# Recognizing a polar patch and its neighboring leucine on a DUF5329 protein

A surface that mixes charged, polar and hydrophobic groups poses a double problem. A binder must replace the water around the polar groups with well-aimed partners while covering the nonpolar ones next door. One such site, on a DUF5329 domain-containing protein from Holophagaceae, was the target of a 67-residue minibinder. All structures and binding outcomes described here were computed, not measured.

Target sequence: MIPVPLLLLVAPAPMPEAQKIEALIQAVADLQGAVFFRNGSQHAPKEAAEHLRLKWKNAGRKVKTAPEFIQYCASGSSLSGKPYEIRFRDGRTVLARDWLWTELKRMEAKP

Starting binder sequence: MTVAEQMARAPKLSGKELVAEAERQAGKAKDSDLRLEFRAGIKDHGGSKKKLLTFLNKYLTRAAKQQ

Backbone model:
Amino acid sequence: MIPVPLLLLVAPAPMPEAQKIEALIQAVADLQGAVFFRNGSQHAPKEAAEHLRLKWKNAGRKVKTAPEFIQYCASGSSLSGKPYEIRFRDGRTVLARDWLWTELKRMEAKP
Amino acid sequence: MTVAEQMARAPKLSGKELVAEAERQAGKAKDSDLRLEFRAGIKDHGGSKKKLLTFLNKYLTRAAKQQ
């Protein structure tokens, strides 16, 4: 009998939710030439990723899934009530929550 | 001190005093996400008294509704 770790006894598992959230934050950090808009200020991608990580840590047990992370941590400011935005190098601006949702769907479609 | 009294007093503070007052108010927040966003706003806007007053007033209004 070959010893198999408990995790490997489960059918090929989907990516754990925490790993999805980490990948989303890293995708923000790795944006090239983009600007993140928060509370009337512009922020570099790495600074934006750090903020999202702080919001995730602060949310604690309220955020268990990547959709919850996008909704509660990465969609907008509880202070201003305004959504976070990303402006890309080509000048296109999108809601951060929409961009992150697309990234999540892409991530989940990969075998 | 009421929210109205705080809002009336805040414009009379210096920029440094206003940042300190905003940090004291952030420490009283019951909602940790609101506190986090407000502290980020203090950091982002602490160099502009006008912008910081706007953010402090938004915070005081939102914090009062969470009681």

The site comprised a target helix bearing H51, L54, K55 and N58, a strand-and-loop segment from R38 to H43, and a loop carrying S77, S78, L79, S80 and Y84. The binder met it with helices 3 and 4. Each variant was made from, and compared with, the best design up to that point, called the parent sequence.

## The rim beside target L79 and S80

The first variant combined P11→R and K58→Q. Binder P11, in helix 1, had no lasting contact with the target, while K58, in helix 4, only grazed target L79 and S80. The pair was expected to strengthen the complex, and both changes entered the parent sequence.

Binder Q58 settled against those two residues and R11 stayed unengaged, while D44 lost its packing with target S41 and H45 its hydrogen bond to the target N39 backbone. Closer packing by the neutral glutamine may have helped, but neither change was tested alone.

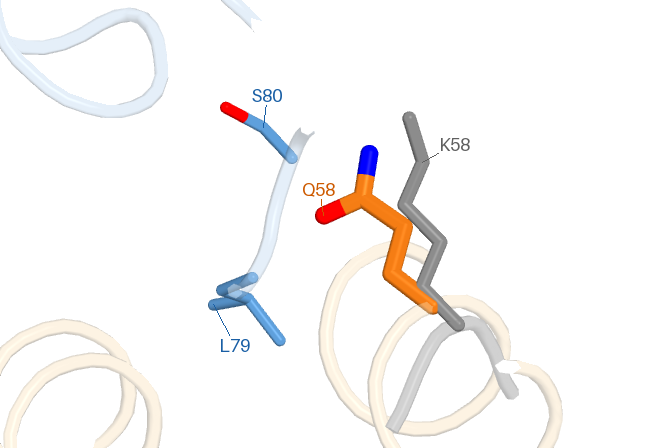
Binder K58→Q, with the old side chain in gray, the new one in orange, and target L79 and S80 in blue. The close-ups each come from a single predicted structure, whose polar contacts are dashed; some don't hold up in repeat predictions, and the text doesn't count them.

## Helix 3 opposite target K55

The next variant carried E37→Q and F38→W. Binder E37 had formed a salt bridge with target K55 and hydrogen bonds with target N39, H51, S77 and Y84, while binder F38 rested on target L79. Here the changes sharply lowered predicted binding. No reliable bound arrangement emerged, so lost charge and added bulk both remained possible causes.

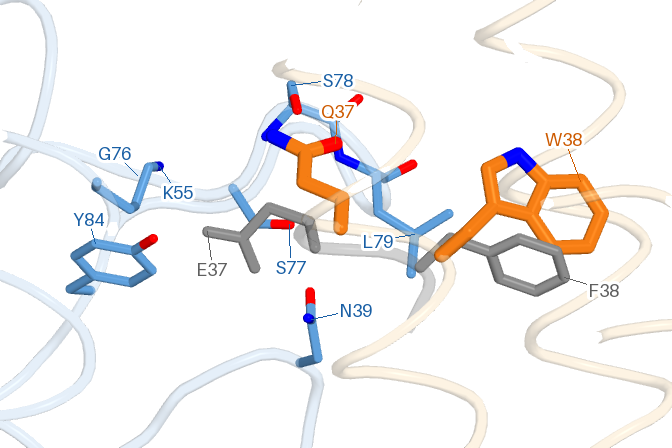
Binder E37→Q and F38→W, overlaid on the parent pose, with target N39, K55, G76, S77, S78, L79 and Y84.

D33→E lengthened a binder acid that paired with target K55 and hydrogen-bonded to target S78. The change left the design a much weaker binder in the prediction. E33 kept the salt bridge but lost the serine bond. The bonds from the binder L34 backbone to target S78 and from binder E37 to target N39 also disappeared. With charge conserved, the extra methylene probably disturbed a closely spaced network.

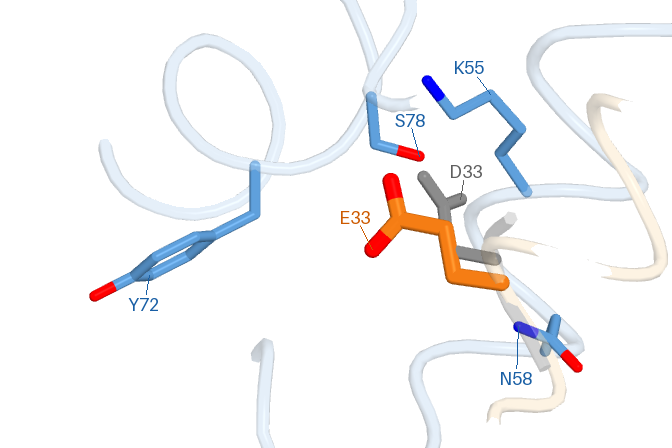
Binder D33→E beside target K55, N58, Y72 and S78.

D33→F and E37→D altered both binder acids that paired with target K55. For this combination, the computed verdict on binding was strongly unfavorable. Binder F33 lay against target K55, A59 and C73. Binder D37 kept its salt bridge and bonded to target S78, but lacked the glutamate's hydrogen bonds to target N39, H51, S77 and Y84. The new packing apparently could not make up for a missing charge and a shorter reach.

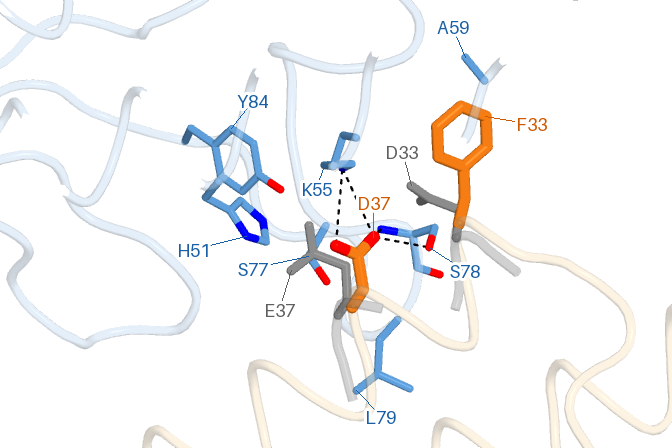
Binder D33→F and E37→D among target H51, K55, A59, S77, S78, L79 and Y84.

## Between target N39 and L79

F55→I replaced a ring on binder helix 4 that touched target N39 and L79. The takeaway was that predicted binding improved, and I55 joined the parent sequence. The isoleucine touched only L79, while binder H45 regained its bond to the target N39 backbone and binder D33 packed against target K55. A smaller hydrophobic group may have allowed helix 3 to seat better.

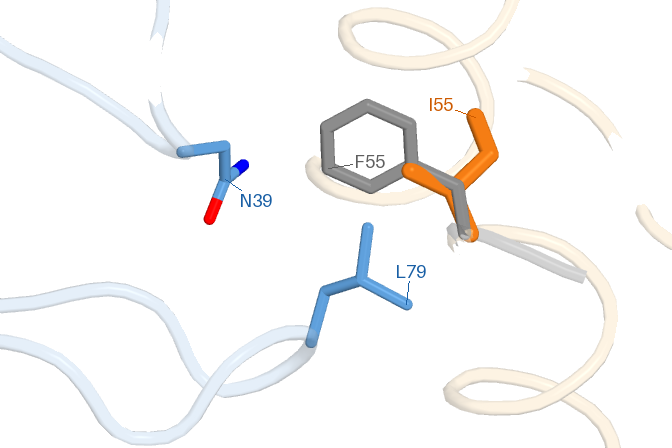
Binder F55→I with target N39 and L79.

E37→Q, now alone, put an amide in place of the binder carboxylate that linked target K55 with N39, H51, S77 and Y84. Once it was introduced, the modelled interaction weakened greatly. Q37 retained the hydrogen bonds but lost the salt bridge, and binder D33 no longer packed against the lysine. Because the two side chains are nearly the same shape, the missing negative charge was the likely cause.

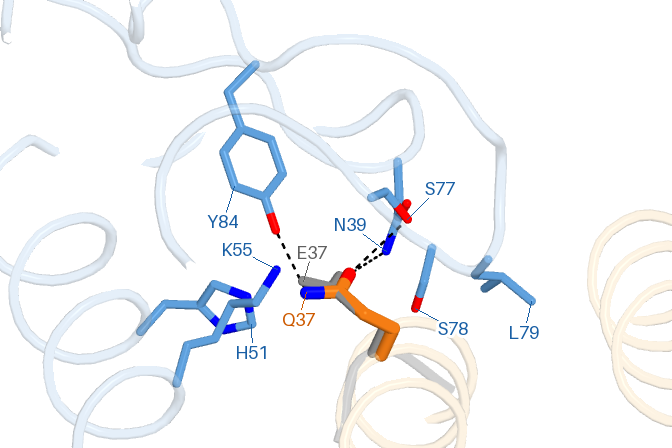
Binder E37→Q surrounded by target N39, H51, K55, S77, S78, L79 and Y84.

## The flanks of helix 3

L36→R and D44→R came together. Binder L36 had nestled against target L54, K55 and N58, while D44 formed a salt bridge with target R38 and a hydrogen bond with target H43. These changes were expected to weaken the complex severely. The binder could not be placed with confidence. Repulsion from target K55 and R38 was plausible, although the two effects could not be separated.

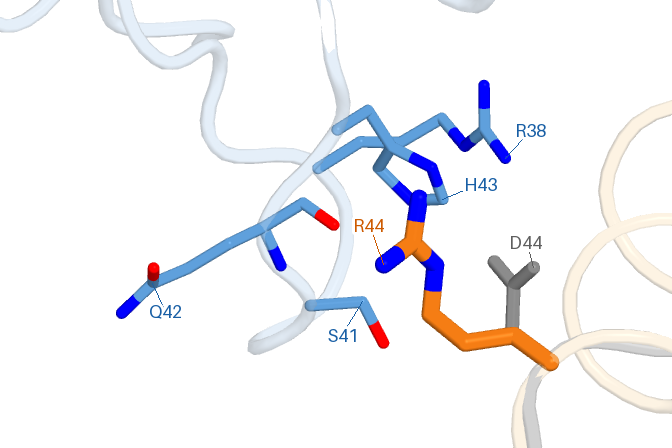
Binder D44→R, superimposed on the parent pose, with target R38, S41, Q42 and H43.

F38→L and D44→Y replaced a binder ring lying on target L79 and the acid that engaged target R38 and H43. Here modelled binding fell steeply. Binder L38 scarcely reached L79, while Y44 lay against target H43 and E47, hydrogen-bonding to the latter. Binder E37 lost its bonds to target N39 and S77, suggesting that changes on the flanks could disturb the polar center.

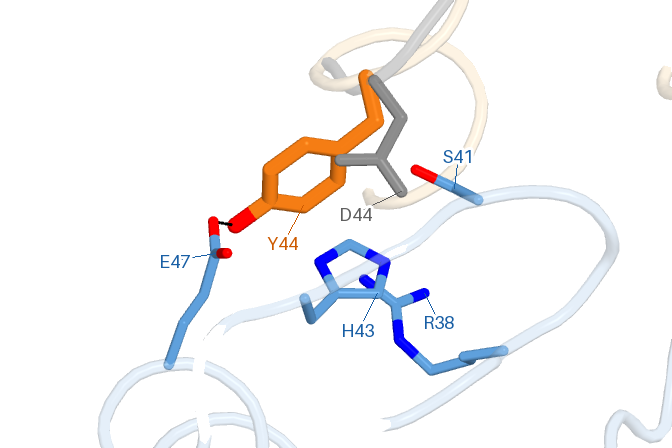
Binder D44→Y near target R38, S41, H43 and E47.

L34→D put an acid where the binder's leucine had covered target L79. This left the design a weaker predicted binder. D34 gained a hydrogen bond to target S78, but both it and binder I55 lost their packing with L79, and binder E37 released target N39. Binder Y59 and R62 gained packing on L79, which apparently did not compensate for the original hydrophobic cover.

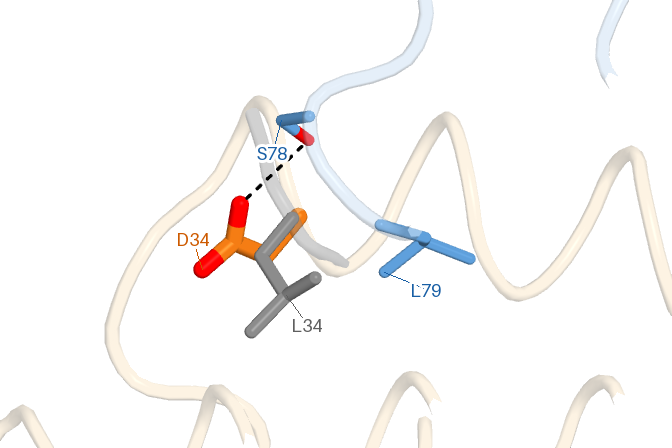
Binder L34→D next to target S78 and L79.

A40→G and G41→A moved a methyl group one position along binder helix 3. A40 had brushed target R38 and H51, whereas G41 had no persistent partner. For this exchange, the predicted verdict was favorable, and both changes passed into the parent sequence.

Binder G40 made no lasting contact, and A41 lightly touched target N39 and L79. Binder E37 lost its bond to target S77, and D44 its salt bridge with target R38. The methyl may have fitted better in its new place, but the contacts did not explain the gain.

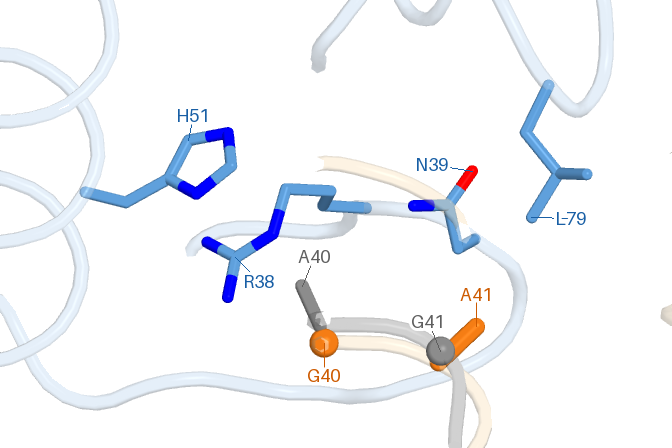
Binder A40→G and G41→A with target R38, N39, H51 and L79.

## Along the target helix

E37→S and D44→L removed two binder acids. In the new parent sequence, E37 engaged target N39, H51, K55, S77 and Y84, while D44 touched target S41 and bonded to target H43. The takeaway from the computation was that binding deteriorated greatly. No dependable pose was found. Serine probably lacked the glutamate's reach as well as its charge, though the leucine may have contributed.

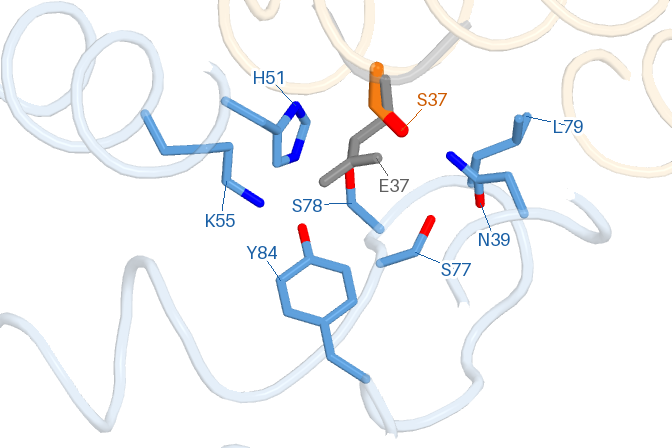
Binder E37→S, placed on the parent pose, with target N39, H51, K55, S77, S78, L79 and Y84.

L36→A and Y59→F trimmed the binder leucine that met target L54, K55 and N58, and a tyrosine that skimmed target L79. Once both were introduced, the predicted interaction weakened. Binder A36 reached only L54, and F59 remained marginal. Binder S32 lost its hydrogen bond to target N58, although E37 gained a salt bridge with target R38. Reduced packing along the target helix was a reasonable explanation, but it was not isolated.

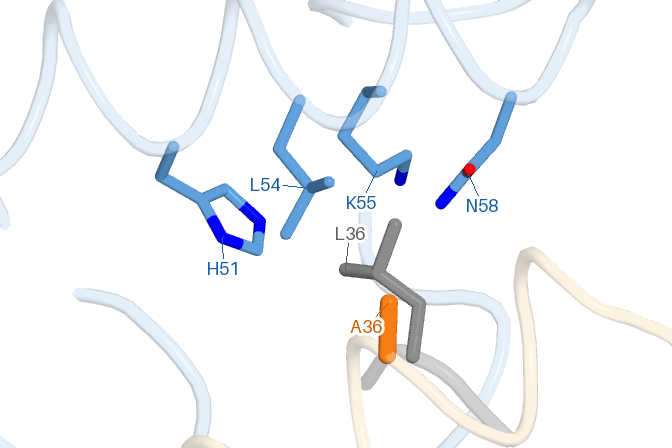
Binder L36→A facing target H51, L54, K55 and N58.

E37→V put a branched hydrocarbon in place of the binder acid held by target K55, N39, H51 and Y84. The change was expected to weaken the complex drastically. No trustworthy arrangement resulted, presumably because valine's side chain could offer these polar groups neither charge nor hydrogen bonds.

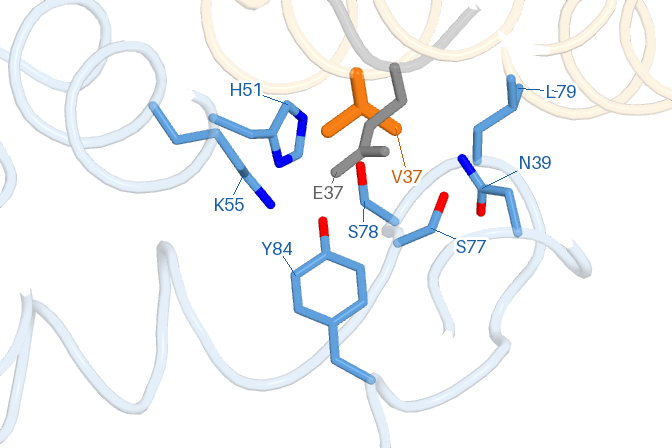
Binder E37→V with target N39, H51, K55, S77, S78, L79 and Y84.

## Polar links to the target loops

D33→P was paired with R62→G. Binder D33 had engaged target K55 and S78, and R62 had hydrogen-bonded to the backbone of target S78, L79 and S80. Here the changes greatly lowered computed binding. P33 made only a backbone bond to S78, G62 had no stable contact, and binder S32 released target N58. Lost polar links probably mattered, and either new residue could also have unsettled its helix.

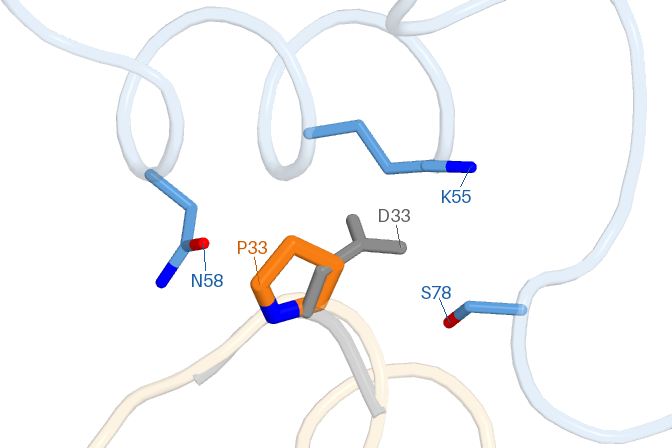
Binder D33→P beside target K55, N58 and S78.

E37→H and H45→L replaced the binder glutamate paired with target K55 and a histidine that touched target G40 and bonded to target S41 and the N39 backbone. Together they left the design a far weaker binder in the model. Its placement was uncertain. Histidine, usually neutral, was unlikely to replace the salt bridge, and leucine's side chain could not hydrogen-bond, but their shares in the loss were unknown.

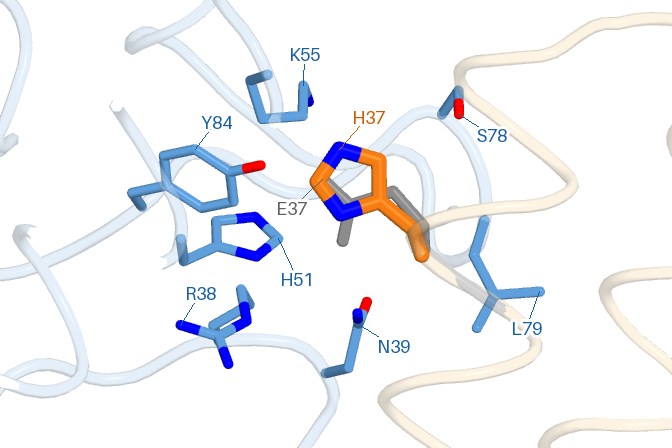
Binder E37→H, overlaid on the parent pose, with target R38, N39, H51, K55, S78, L79 and Y84.

E37→Q and R62→L neutralized that same partner of target K55 and the binder arginine that held the target's S78 to S80 backbone. For this pair, the modelled verdict was strongly unfavorable. Q37 hydrogen-bonded to target N39, H51, S77 and Y84 without a salt bridge, and L62 merely leaned on target L79. Binder S32, D33 and L34 also lost contacts. Since E37→Q alone had been costly in an earlier parent sequence, the effect of L62 remained unclear.

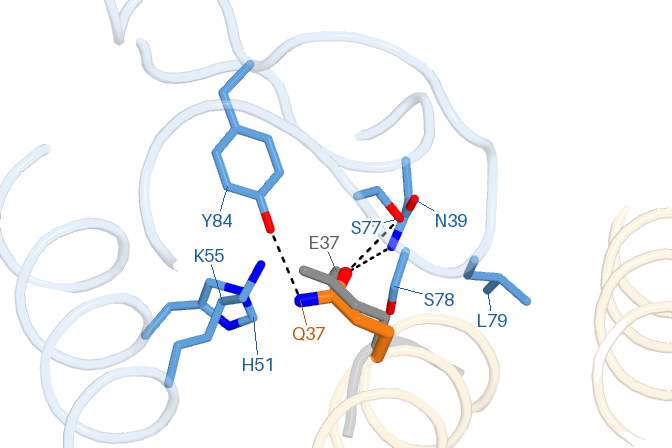
Binder E37→Q amid target N39, H51, K55, S77, S78, L79 and Y84.

## The interface as a whole

The best design carried P11→R, A40→G, G41→A, F55→I and K58→Q. It was predicted to bind far better than the starting sequence, with a confidently modelled interface.

Final binder sequence: MTVAEQMARARKLSGKELVAEAERQAGKAKDSDLRLEFRGAIKDHGGSKKKLLTILNQYLTRAAKQQ

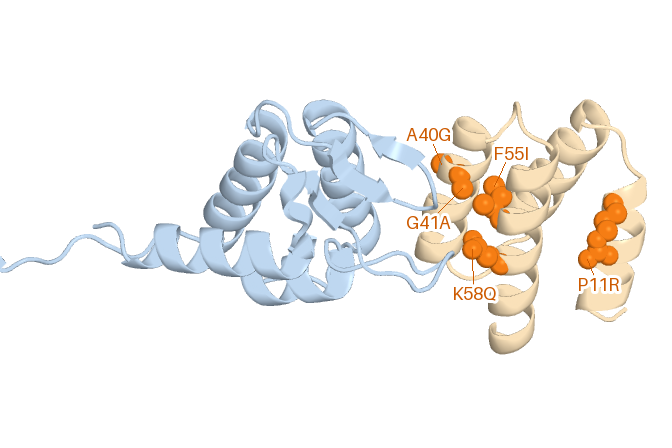
The final complex, with the target in pale blue, the binder in pale orange, and side chains differing from the start as orange spheres.

Above all, the predictions favored two binder acids of particular lengths: glutamate at 37, joining target K55 to N39, H51 and Y84, and aspartate at 33, spanning target K55 and S78. Around target L79 they favored hydrophobic cover from binder L34, F38 and I55, with isoleucine preferred to phenylalanine at 55. Binder L36 packed against the target helix, while S32, D44, H45 and R62 supplied outlying hydrogen bonds, though none of these five, nor F38, was varied alone. Binder R11 with Q58, and G40 with A41, were favored only as pairs.

The predictions argued against neutralizing binder position 37, lengthening the acid at 33, or placing an acid at 34. More tentatively, they disfavored new arginines facing target K55 and R38, and trimming the side chains that lay against the target helix and L79.